The target was an adenylate kinase-like kinase with this sequence: MPAYIDDMRKALGLLRQSERIMVIGCSGGGKSTLSRKLSGRLDLPYFSMDREFFWLPGWVKRSKDEERRLITNVVGSERWLMDGTGPSTFDIRVPRTQLVIWVRMPCWLCLWGICKRAFFHFGRTRPDMAPGCLERVPDREFLTYIWTFEKRFTPLVIAALDKHGPNVPVFQLKSRREVNHLLDLLGAPS

The starting binder was a nanobody of 126 residues: EVQLVESGGGVVQPGGSLRLSCAASGFTFNNNNMYWYRQAAGIERELIASITGGGRGSYVDSVKGRFTISRDNSENTMYLQMNSLRAEDTGLYYCAKNYYIDLFGNPDIYIMYIVWGQGTLVTVSS

Predicted starting complex, target first:
């Protein structure tokens, strides 16, 4: 069983003390938005290791060996905030982690967020696009991944946290209100 | 477009010092974390130091205490002061920045790649 924290004031204290933080959660649930805000407010360098969303034509997918080398290199540094789920990497990430923030939103909120944003941004052109980066509607496989995340991946996440970091504190955020409350208590970005 | 230009490399004796610079353009430097990597012959690039937009540095164990990362946001420049250099510090040194592309207009769904400079060679030899 992961070392869950259910007190937001305790989680806040750990956030202010911690130099190596993992942020995990389903895509579309606010994980990366929270990570970027936490990085700024805690003054921790931000790293993203979520390669599972590399679906654009022309983009080369990183091999698992390369991903693990990159992760191992980053977690060897003394200060970082790293987002990205992927329980197969917890064996190298979690032993270095001082606090896990788990953005654990219901799947329908994740899907709603994806669809809402895609609808309002569909016709916009990005002049800074890399070659082969095209605006697209999310495909069925990606949406199915999001919808099934809680059933398929959450047990793997729990088992990996328990196996590789049974004493690493885990704070779950299960609503937008809790996310916003945490950010309000941390104060303005530095 | 994002450009990173390294300078300050050279040949130095063991125990010596060098200061590397990375001139950055094409993005808002103040808001961005910046990174130093190095690549020895036959080895893949490795992270050695990072610095936040607020100026806090972080180091891997092999350089901690010997290297100091810093930045001057008014000149869009990052620095790496390297002291007590060793032969194993020989290699190409790259400054780097993570670049994120939000998918489907959603900042929670993205791909990331690293923008590299051209690299500057540091040789530590007796």

The site centred on a target strand, Tyr46 to Ser48, the loop leading into it from Asp43, and a second loop carrying Glu78 and Arg79, with helices alongside. The binder's CDR1 met the strand, its CDR2 lay against both loops, and its long CDR3 reached across target Ser32, Thr33 and Arg36. Framework residues also touched the target helix around Asn73.

Residues are numbered sequentially along each chain, not by an antibody scheme, and every swap was in the binder. All structures and changes in binding came from computation, not experiment.

## Design 1: Gly54→Thr

Gly54, in CDR2, only grazed target Asp43. With threonine in its place, predicted binding was essentially unchanged, and the starting design remained the running best. Thr54 leaned against Asp43 and hydrogen-bonded to it, but binder Ile111 lost contact with target Trp59, which may have offset any benefit.

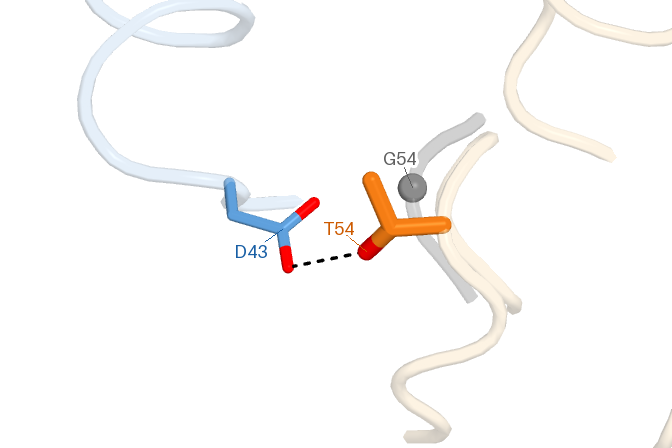
Gly54→Thr is shown with the old residue in gray, the new one in orange and target Asp43 in blue. Here and below, any dashes link polar atoms that lie close in one sampled model; a bond that most other predictions lack is treated as absent in the text.

## Design 2: Gly105→Asp

Gly105, in CDR3, lay at the edge of contact with target Arg117. The aspartate variant was predicted to bind more weakly and was dropped. It could not be placed reliably on the target. Although an acid might pair with arginine, the loop may have needed glycine's small size or backbone freedom.

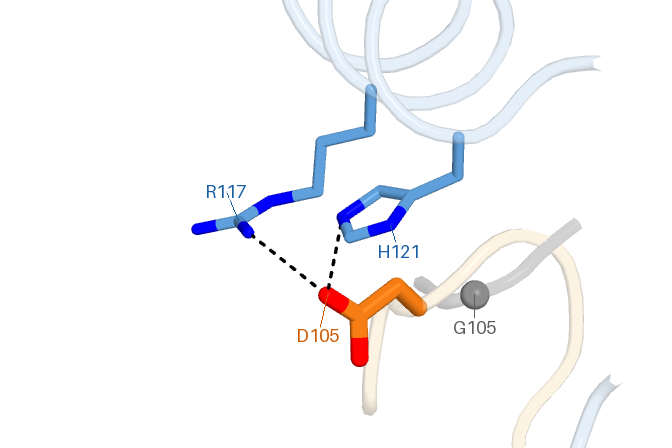
Gly105→Asp is shown near target Arg117 and His121.

## Design 3: Tyr100→Ile + Pro107→Gln

In CDR3, Tyr100 rested against target Tyr46, while Pro107 brushed target Ser32, Thr33 and Arg36. Swapping both brought a large predicted loss, and neither change was kept. No dependable binding arrangement emerged. Removing an aromatic contact or loosening a loop stiffened by proline could each have been responsible.

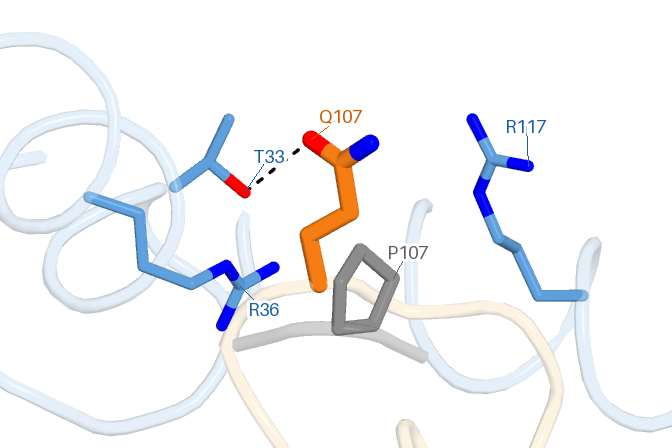
Pro107→Gln appears with target Thr33, Arg36 and Arg117.

## Design 4: Leu103→Val

Leu103, in CDR3, had no lasting contact with the target. Shortening it to valine left predicted binding about level, so leucine stayed. Val103 just reached target Arg136, and binder Glu44 gained a salt bridge to target Arg62. A conservative swap at so lightly engaged a position probably had little to disturb.

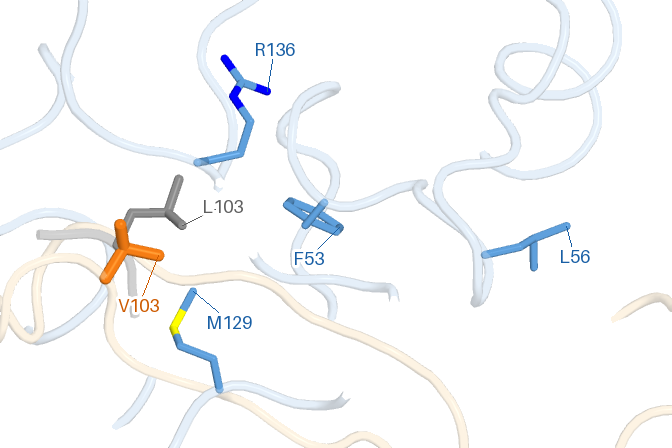
Leu103→Val is drawn with target Phe53, Leu56, Met129 and Arg136.

## Design 5: Ser58→Tyr

Ser58, in CDR2, hydrogen-bonded to the backbone of target Glu78 and Arg79 and nestled against Arg79. With tyrosine, the modelled interface deteriorated sharply, and serine was retained. The variant had no well-defined position on the target. Serine bonds at short range, and a ring probably could not fit where the chains came so close.

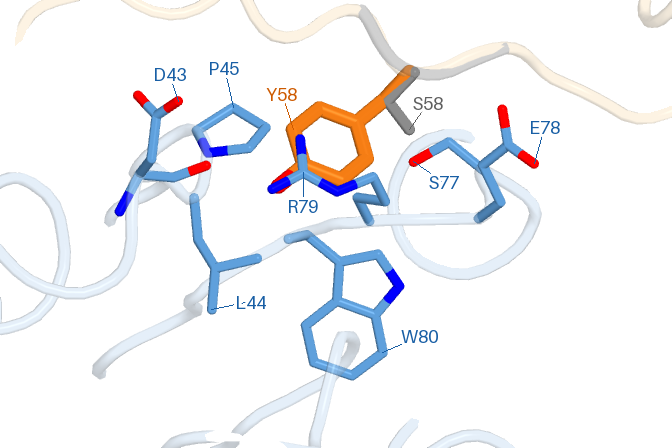
Ser58→Tyr is laid onto the earlier design's pose, beside target Pro45, Glu78, Arg79 and Trp80.

## Design 6: Asn33→Pro

Asn33, in CDR1, lay against target Pro45. Proline here was predicted to destabilize the complex severely and was not carried forward. The binder's placement became uncertain. Proline lacks both a polar side chain and a backbone NH, and its ring may have distorted CDR1 next to the target strand.

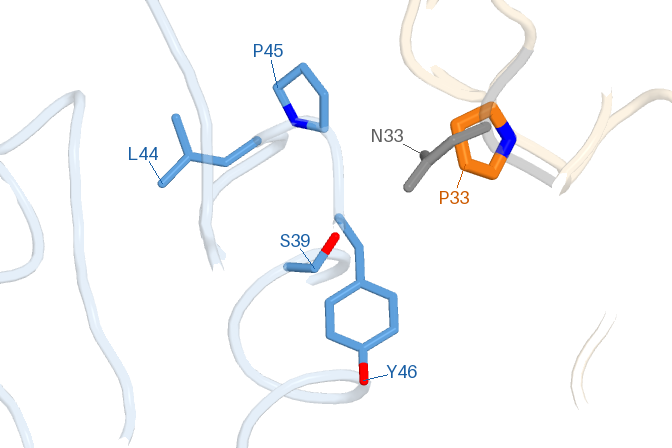
Asn33→Pro is shown with target Ser39, Leu44, Pro45 and Tyr46.

## Design 7: Ser58→Glu

Ser58, with its hydrogen bonds to the backbone of target Glu78 and Arg79, was next replaced by glutamate. Predicted binding was far weaker, and the running best stood. No reliable complex was obtained. Since tyrosine and glutamate differ in charge but are both larger than serine, lack of room was the simplest shared explanation.

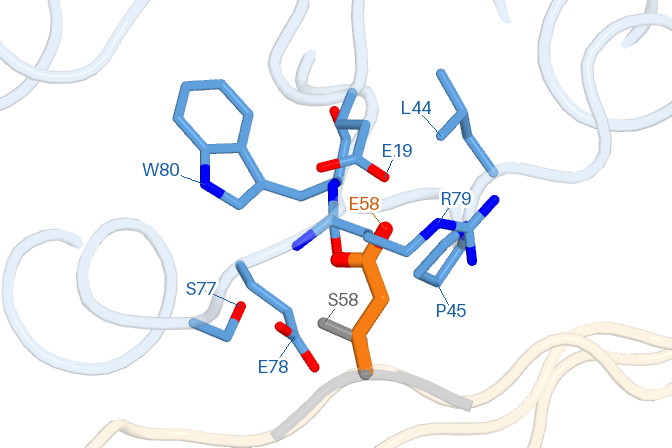
Ser58→Glu is laid onto the earlier design's pose, among target Glu19, Ser77, Glu78 and Arg79.

## Design 8: Phe104→Tyr + Pro107→Asp

In CDR3, Phe104 sat among target Ala118, Arg136, Pro138 and Phe142, and Pro107 skimmed the target helix at Thr33. The pair of swaps made no clear difference to predicted binding and was not adopted.

Tyr104 lay against target Val137, Pro138 and Phe142. Asp107 formed a salt bridge with target Arg117 and bonded through its backbone to target Thr33, while binder Asp108 lost a hydrogen bond to that threonine. Gains and losses may have cancelled. Proline was evidently dispensable in this setting, which cast some suspicion on Tyr100→Ile in design 3 without isolating it.

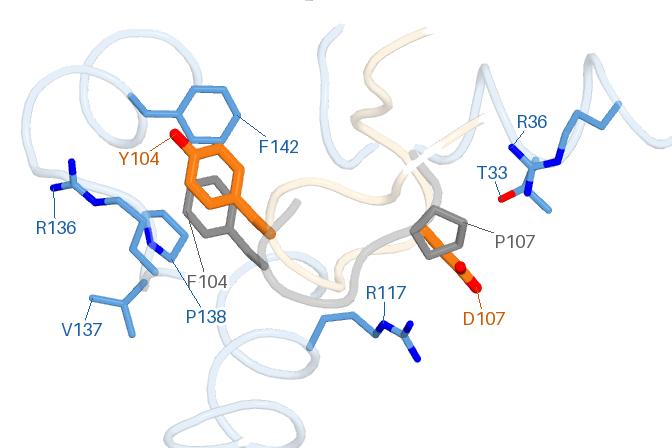
Phe104→Tyr + Pro107→Asp is shown with target Thr33, Arg117, Val137, Pro138 and Phe142.

## Design 9: Asn31→Lys + Asn98→Gln

Asn31, in CDR1, made no consistent target contact, and Asn98, in CDR3, scarcely reached target Tyr46. This design was predicted to bind more tightly and became the running best, carrying both swaps forward.

Gln98 settled against Tyr46 and hydrogen-bonded to its backbone, and binder Tyr100 gained contact with target Arg36. Lys31 found no steady partner. Glutamine's extra methylene plausibly brought its amide within reach of the strand, although this design alone could not apportion the credit.

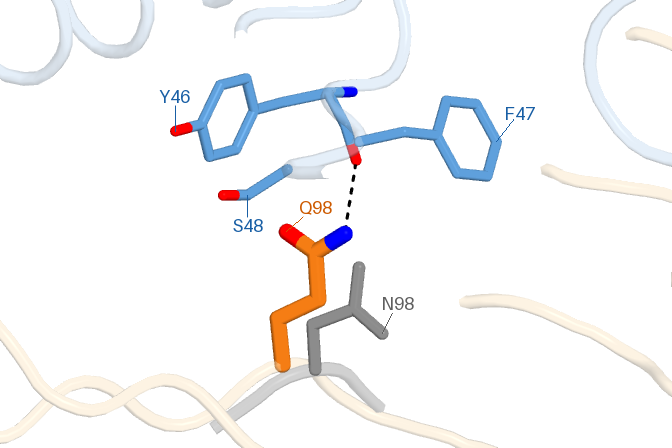
Asn98→Gln is seen beside target Tyr46, Phe47 and Ser48.

## Design 10: Gln98→Leu + Leu103→Tyr

Gln98 now held the backbone of target Tyr46, whereas Leu103 still lacked a regular partner. Together the swaps caused a large predicted loss, and both were discarded. Leu98 touched target Phe47 without the hydrogen bond, and Tyr103 met target Trp59 and Cys133. The new nonpolar contacts may have been poor compensation for the amide, or the tyrosine may have drawn CDR3 out of place.

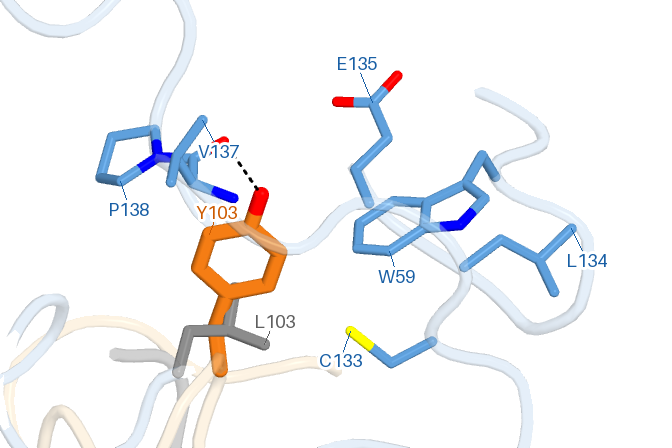
Leu103→Tyr appears with target Trp59, Cys133 and neighbouring residues.

## Design 11: Thr52→His + Met112→Leu

Thr52, in CDR2, hydrogen-bonded to target Asp43 and fitted against the loop through Pro45. Met112, in CDR3, touched target Phe54 and paired backbone to backbone with target Trp55. The variant was predicted to bind much more weakly and was set aside. Its contacts could not be assigned with confidence. Histidine may have crowded the loop, or branched leucine may have fitted less well than flexible methionine.

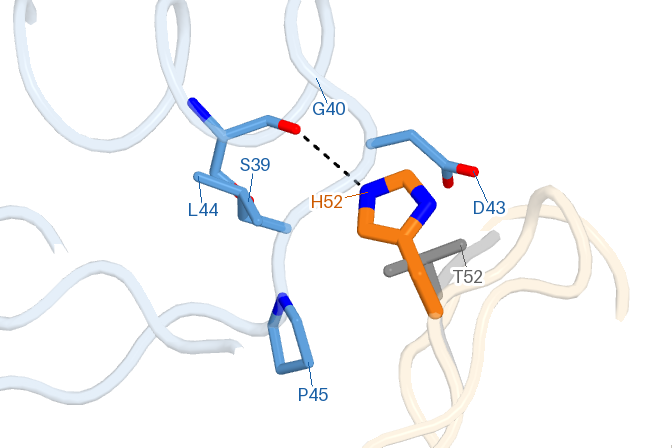
Thr52→His is drawn with target Ser39, Asp43, Leu44 and Pro45.

## Design 12: Tyr99→Glu

Tyr99, in CDR3, had no persistent contact with the target. Glutamate gave a predicted gain and joined the running best. Glu99 had no steady contact either, but the binder shifted. Its Tyr35 met target Pro45, its Ser58 gained a hydrogen bond to target Glu78, and its Lys64 traded a salt bridge with Glu78 for a bond to the backbone of target Gly76. The effect was presumably indirect, and the contacts did not reveal its cause.

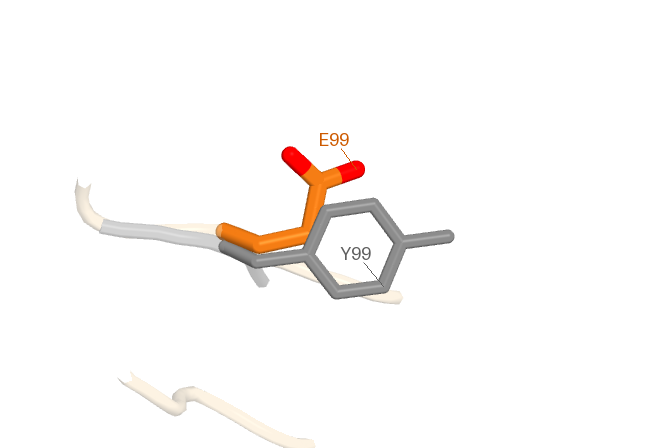
Tyr99→Glu is shown with the old binder laid onto the new pose and no target residue near enough to draw.

## Design 13: Asn33→Gln

In the running best, Asn33 hydrogen-bonded to target Ser39 and the backbone of target Leu44. Lengthening it to glutamine made predicted binding far weaker, so asparagine stayed. Gln33 instead lay against target Pro45 and Tyr46, bonding to the latter's backbone. The binder moved, and its Tyr35 lost contact with Pro45. Together with the proline result, this suggested a need for an amide of asparagine's particular reach.

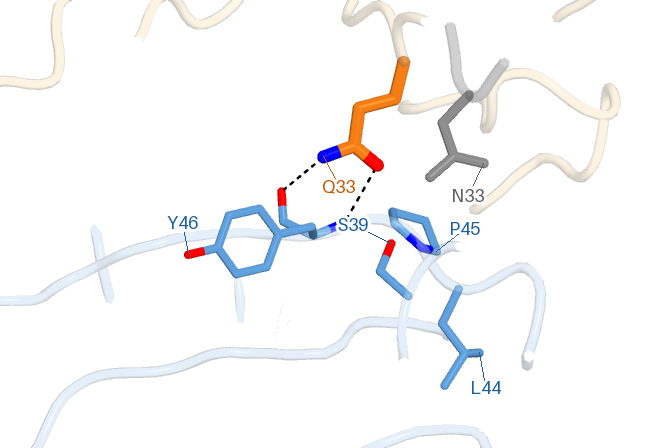
Asn33→Gln is shown alongside target Ser39, Leu44, Pro45 and Tyr46.

## Design 14: Lys31→Asn

Lys31 by now made glancing contact with target Ser190. Restoring asparagine was predicted to be roughly neutral, and the running best kept lysine. Asn31 had no stable partner. This indifference suggested that the predicted gain in design 9 had come mainly from Gln98.

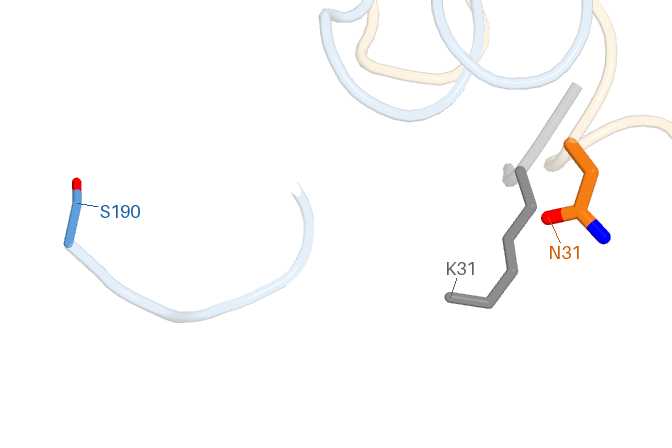
Lys31→Asn is seen near target Ser190.

## Design 15: Arg56→Glu

Arg56, in CDR2, formed a salt bridge with target Glu19 and hydrogen-bonded to the backbone of target Leu42 and Asp43. It also lay against the like-charged target Arg79. Reversing its charge was predicted to destabilize the complex greatly, and arginine was retained. The variant found no convincing placement. Any relief from repulsion by Arg79 was probably outweighed by the loss of hydrogen-bond donors and the arrival of an acid near Glu19 and Asp43.

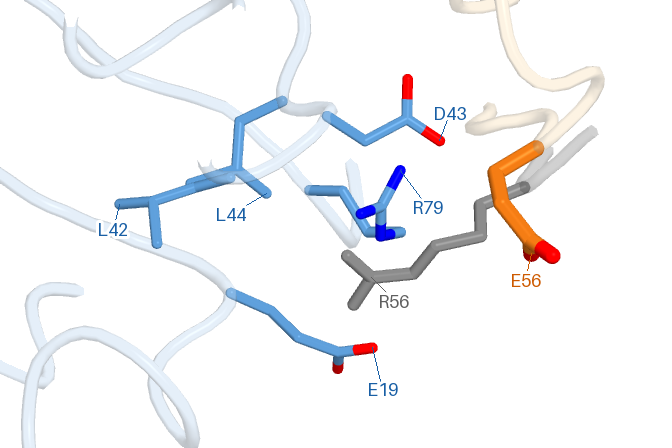
Arg56→Glu appears among target Glu19, Leu42, Asp43 and Arg79.

## Design 16: Ile109→Tyr

Ile109, in CDR3, now rested on target Lys116, Phe120 and His121. With tyrosine the modelled interface improved, and this design became the running best. Tyr109 lay against target Arg117, while binder Thr52 regained contact with target Pro45. An aromatic ring offers a broad face to arginine's long, cationic side chain, which may explain the preference.

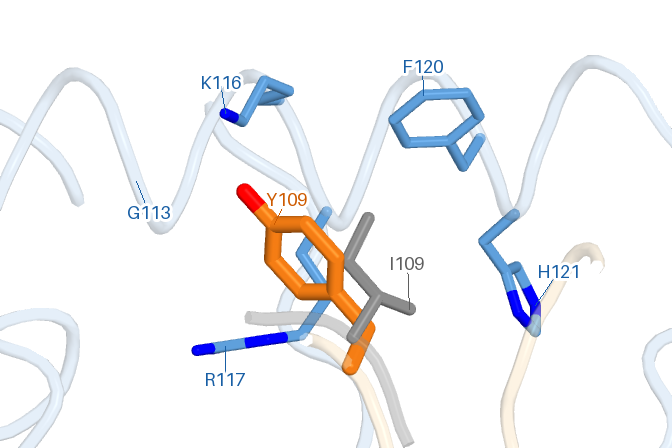
Ile109→Tyr is drawn with target Lys116, Arg117, Phe120 and His121.

## Design 17: Gln98→Phe

Gln98 lay against target Tyr46, bonding to its backbone and now also to target Glu52. A large predicted loss followed the swap to phenylalanine, and glutamine stayed. Phe98 touched target Phe47, the binder shifted, and its Asn33 lost the bond to target Leu44. Like leucine in design 10, the ring could not replace the amide's hydrogen bonds, which probably helped to align the binder on the strand.

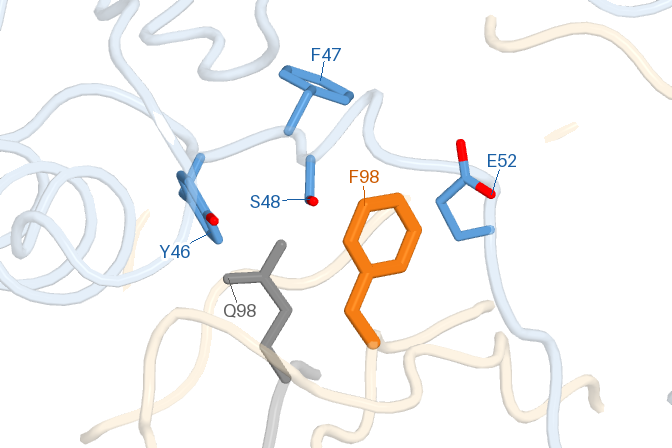
Gln98→Phe is shown with target Tyr46, Phe47, Ser48 and Glu52.

## Design 18: Gly53→Ser + Ile114→Ser

Gly53, in CDR2, lightly touched target Asp43, as Ile114, in CDR3, did target Glu52. With both changed to serine, predicted binding was weaker, and neither swap was kept. The serines made the same marginal contacts, and binder Met112 gained one with target Ser48. The contacts did not explain the result.

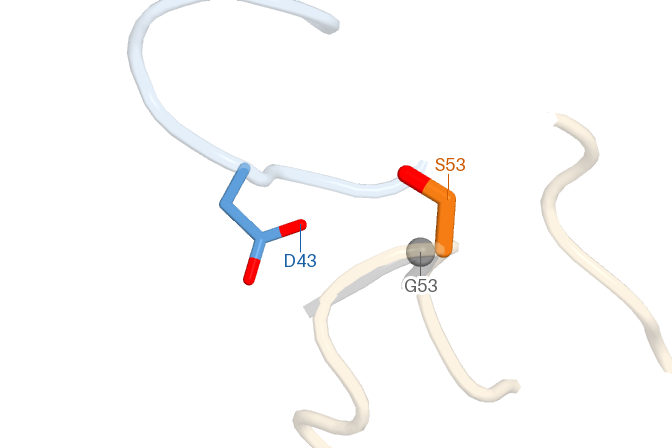
Gly53→Ser is seen beside target Asp43.

## The resulting binder

Design 16 was the best overall. It carried Asn31→Lys + Asn98→Gln + Tyr99→Glu + Ile109→Tyr and was predicted to bind far more tightly than the start, through a confidently modelled interface.

Its sequence was: EVQLVESGGGVVQPGGSLRLSCAASGFTFNKNNMYWYRQAAGIERELIASITGGGRGSYVDSVKGRFTISRDNSENTMYLQMNSLRAEDTGLYYCAKQEYIDLFGNPDYYIMYIVWGQGTLVTVSS

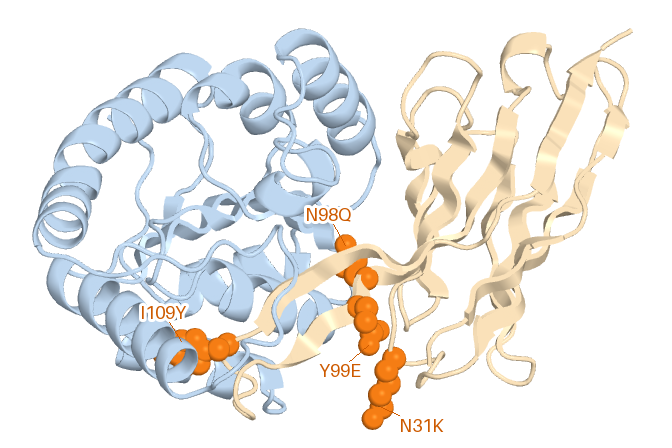
The whole complex shows the target in pale blue and the binder in pale orange, with side chains that differ from the start as orange spheres.

The predictions favored a binder that met the target's exposed backbone with polar side chains of well-matched length: Asn33 at target Leu44, Ser58 at target Glu78 and Arg79, and Gln98 at target Tyr46. They also favored a positive Arg56 near target Glu19 and Asp43, an aromatic Tyr109 against target Arg117, and glutamate over tyrosine at binder position 99, apparently for indirect reasons. Binder Tyr35 and Leu47 covered the nonpolar surface around target Phe47, while binder Thr52 and Tyr100 met target Asp43 and Arg36 respectively, though none of these was swapped alone.

Within the binder, the predictions argued against bulk at position 58, proline or a longer amide at 33, an acid at 56 or 105, and a nonpolar side chain at 98. Extra contacts alone, such as those of Thr54, did not ensure a predicted gain. The favored side chains were those that suited their target partners while preserving the hydrogen bonds along the target's strand and adjoining loops.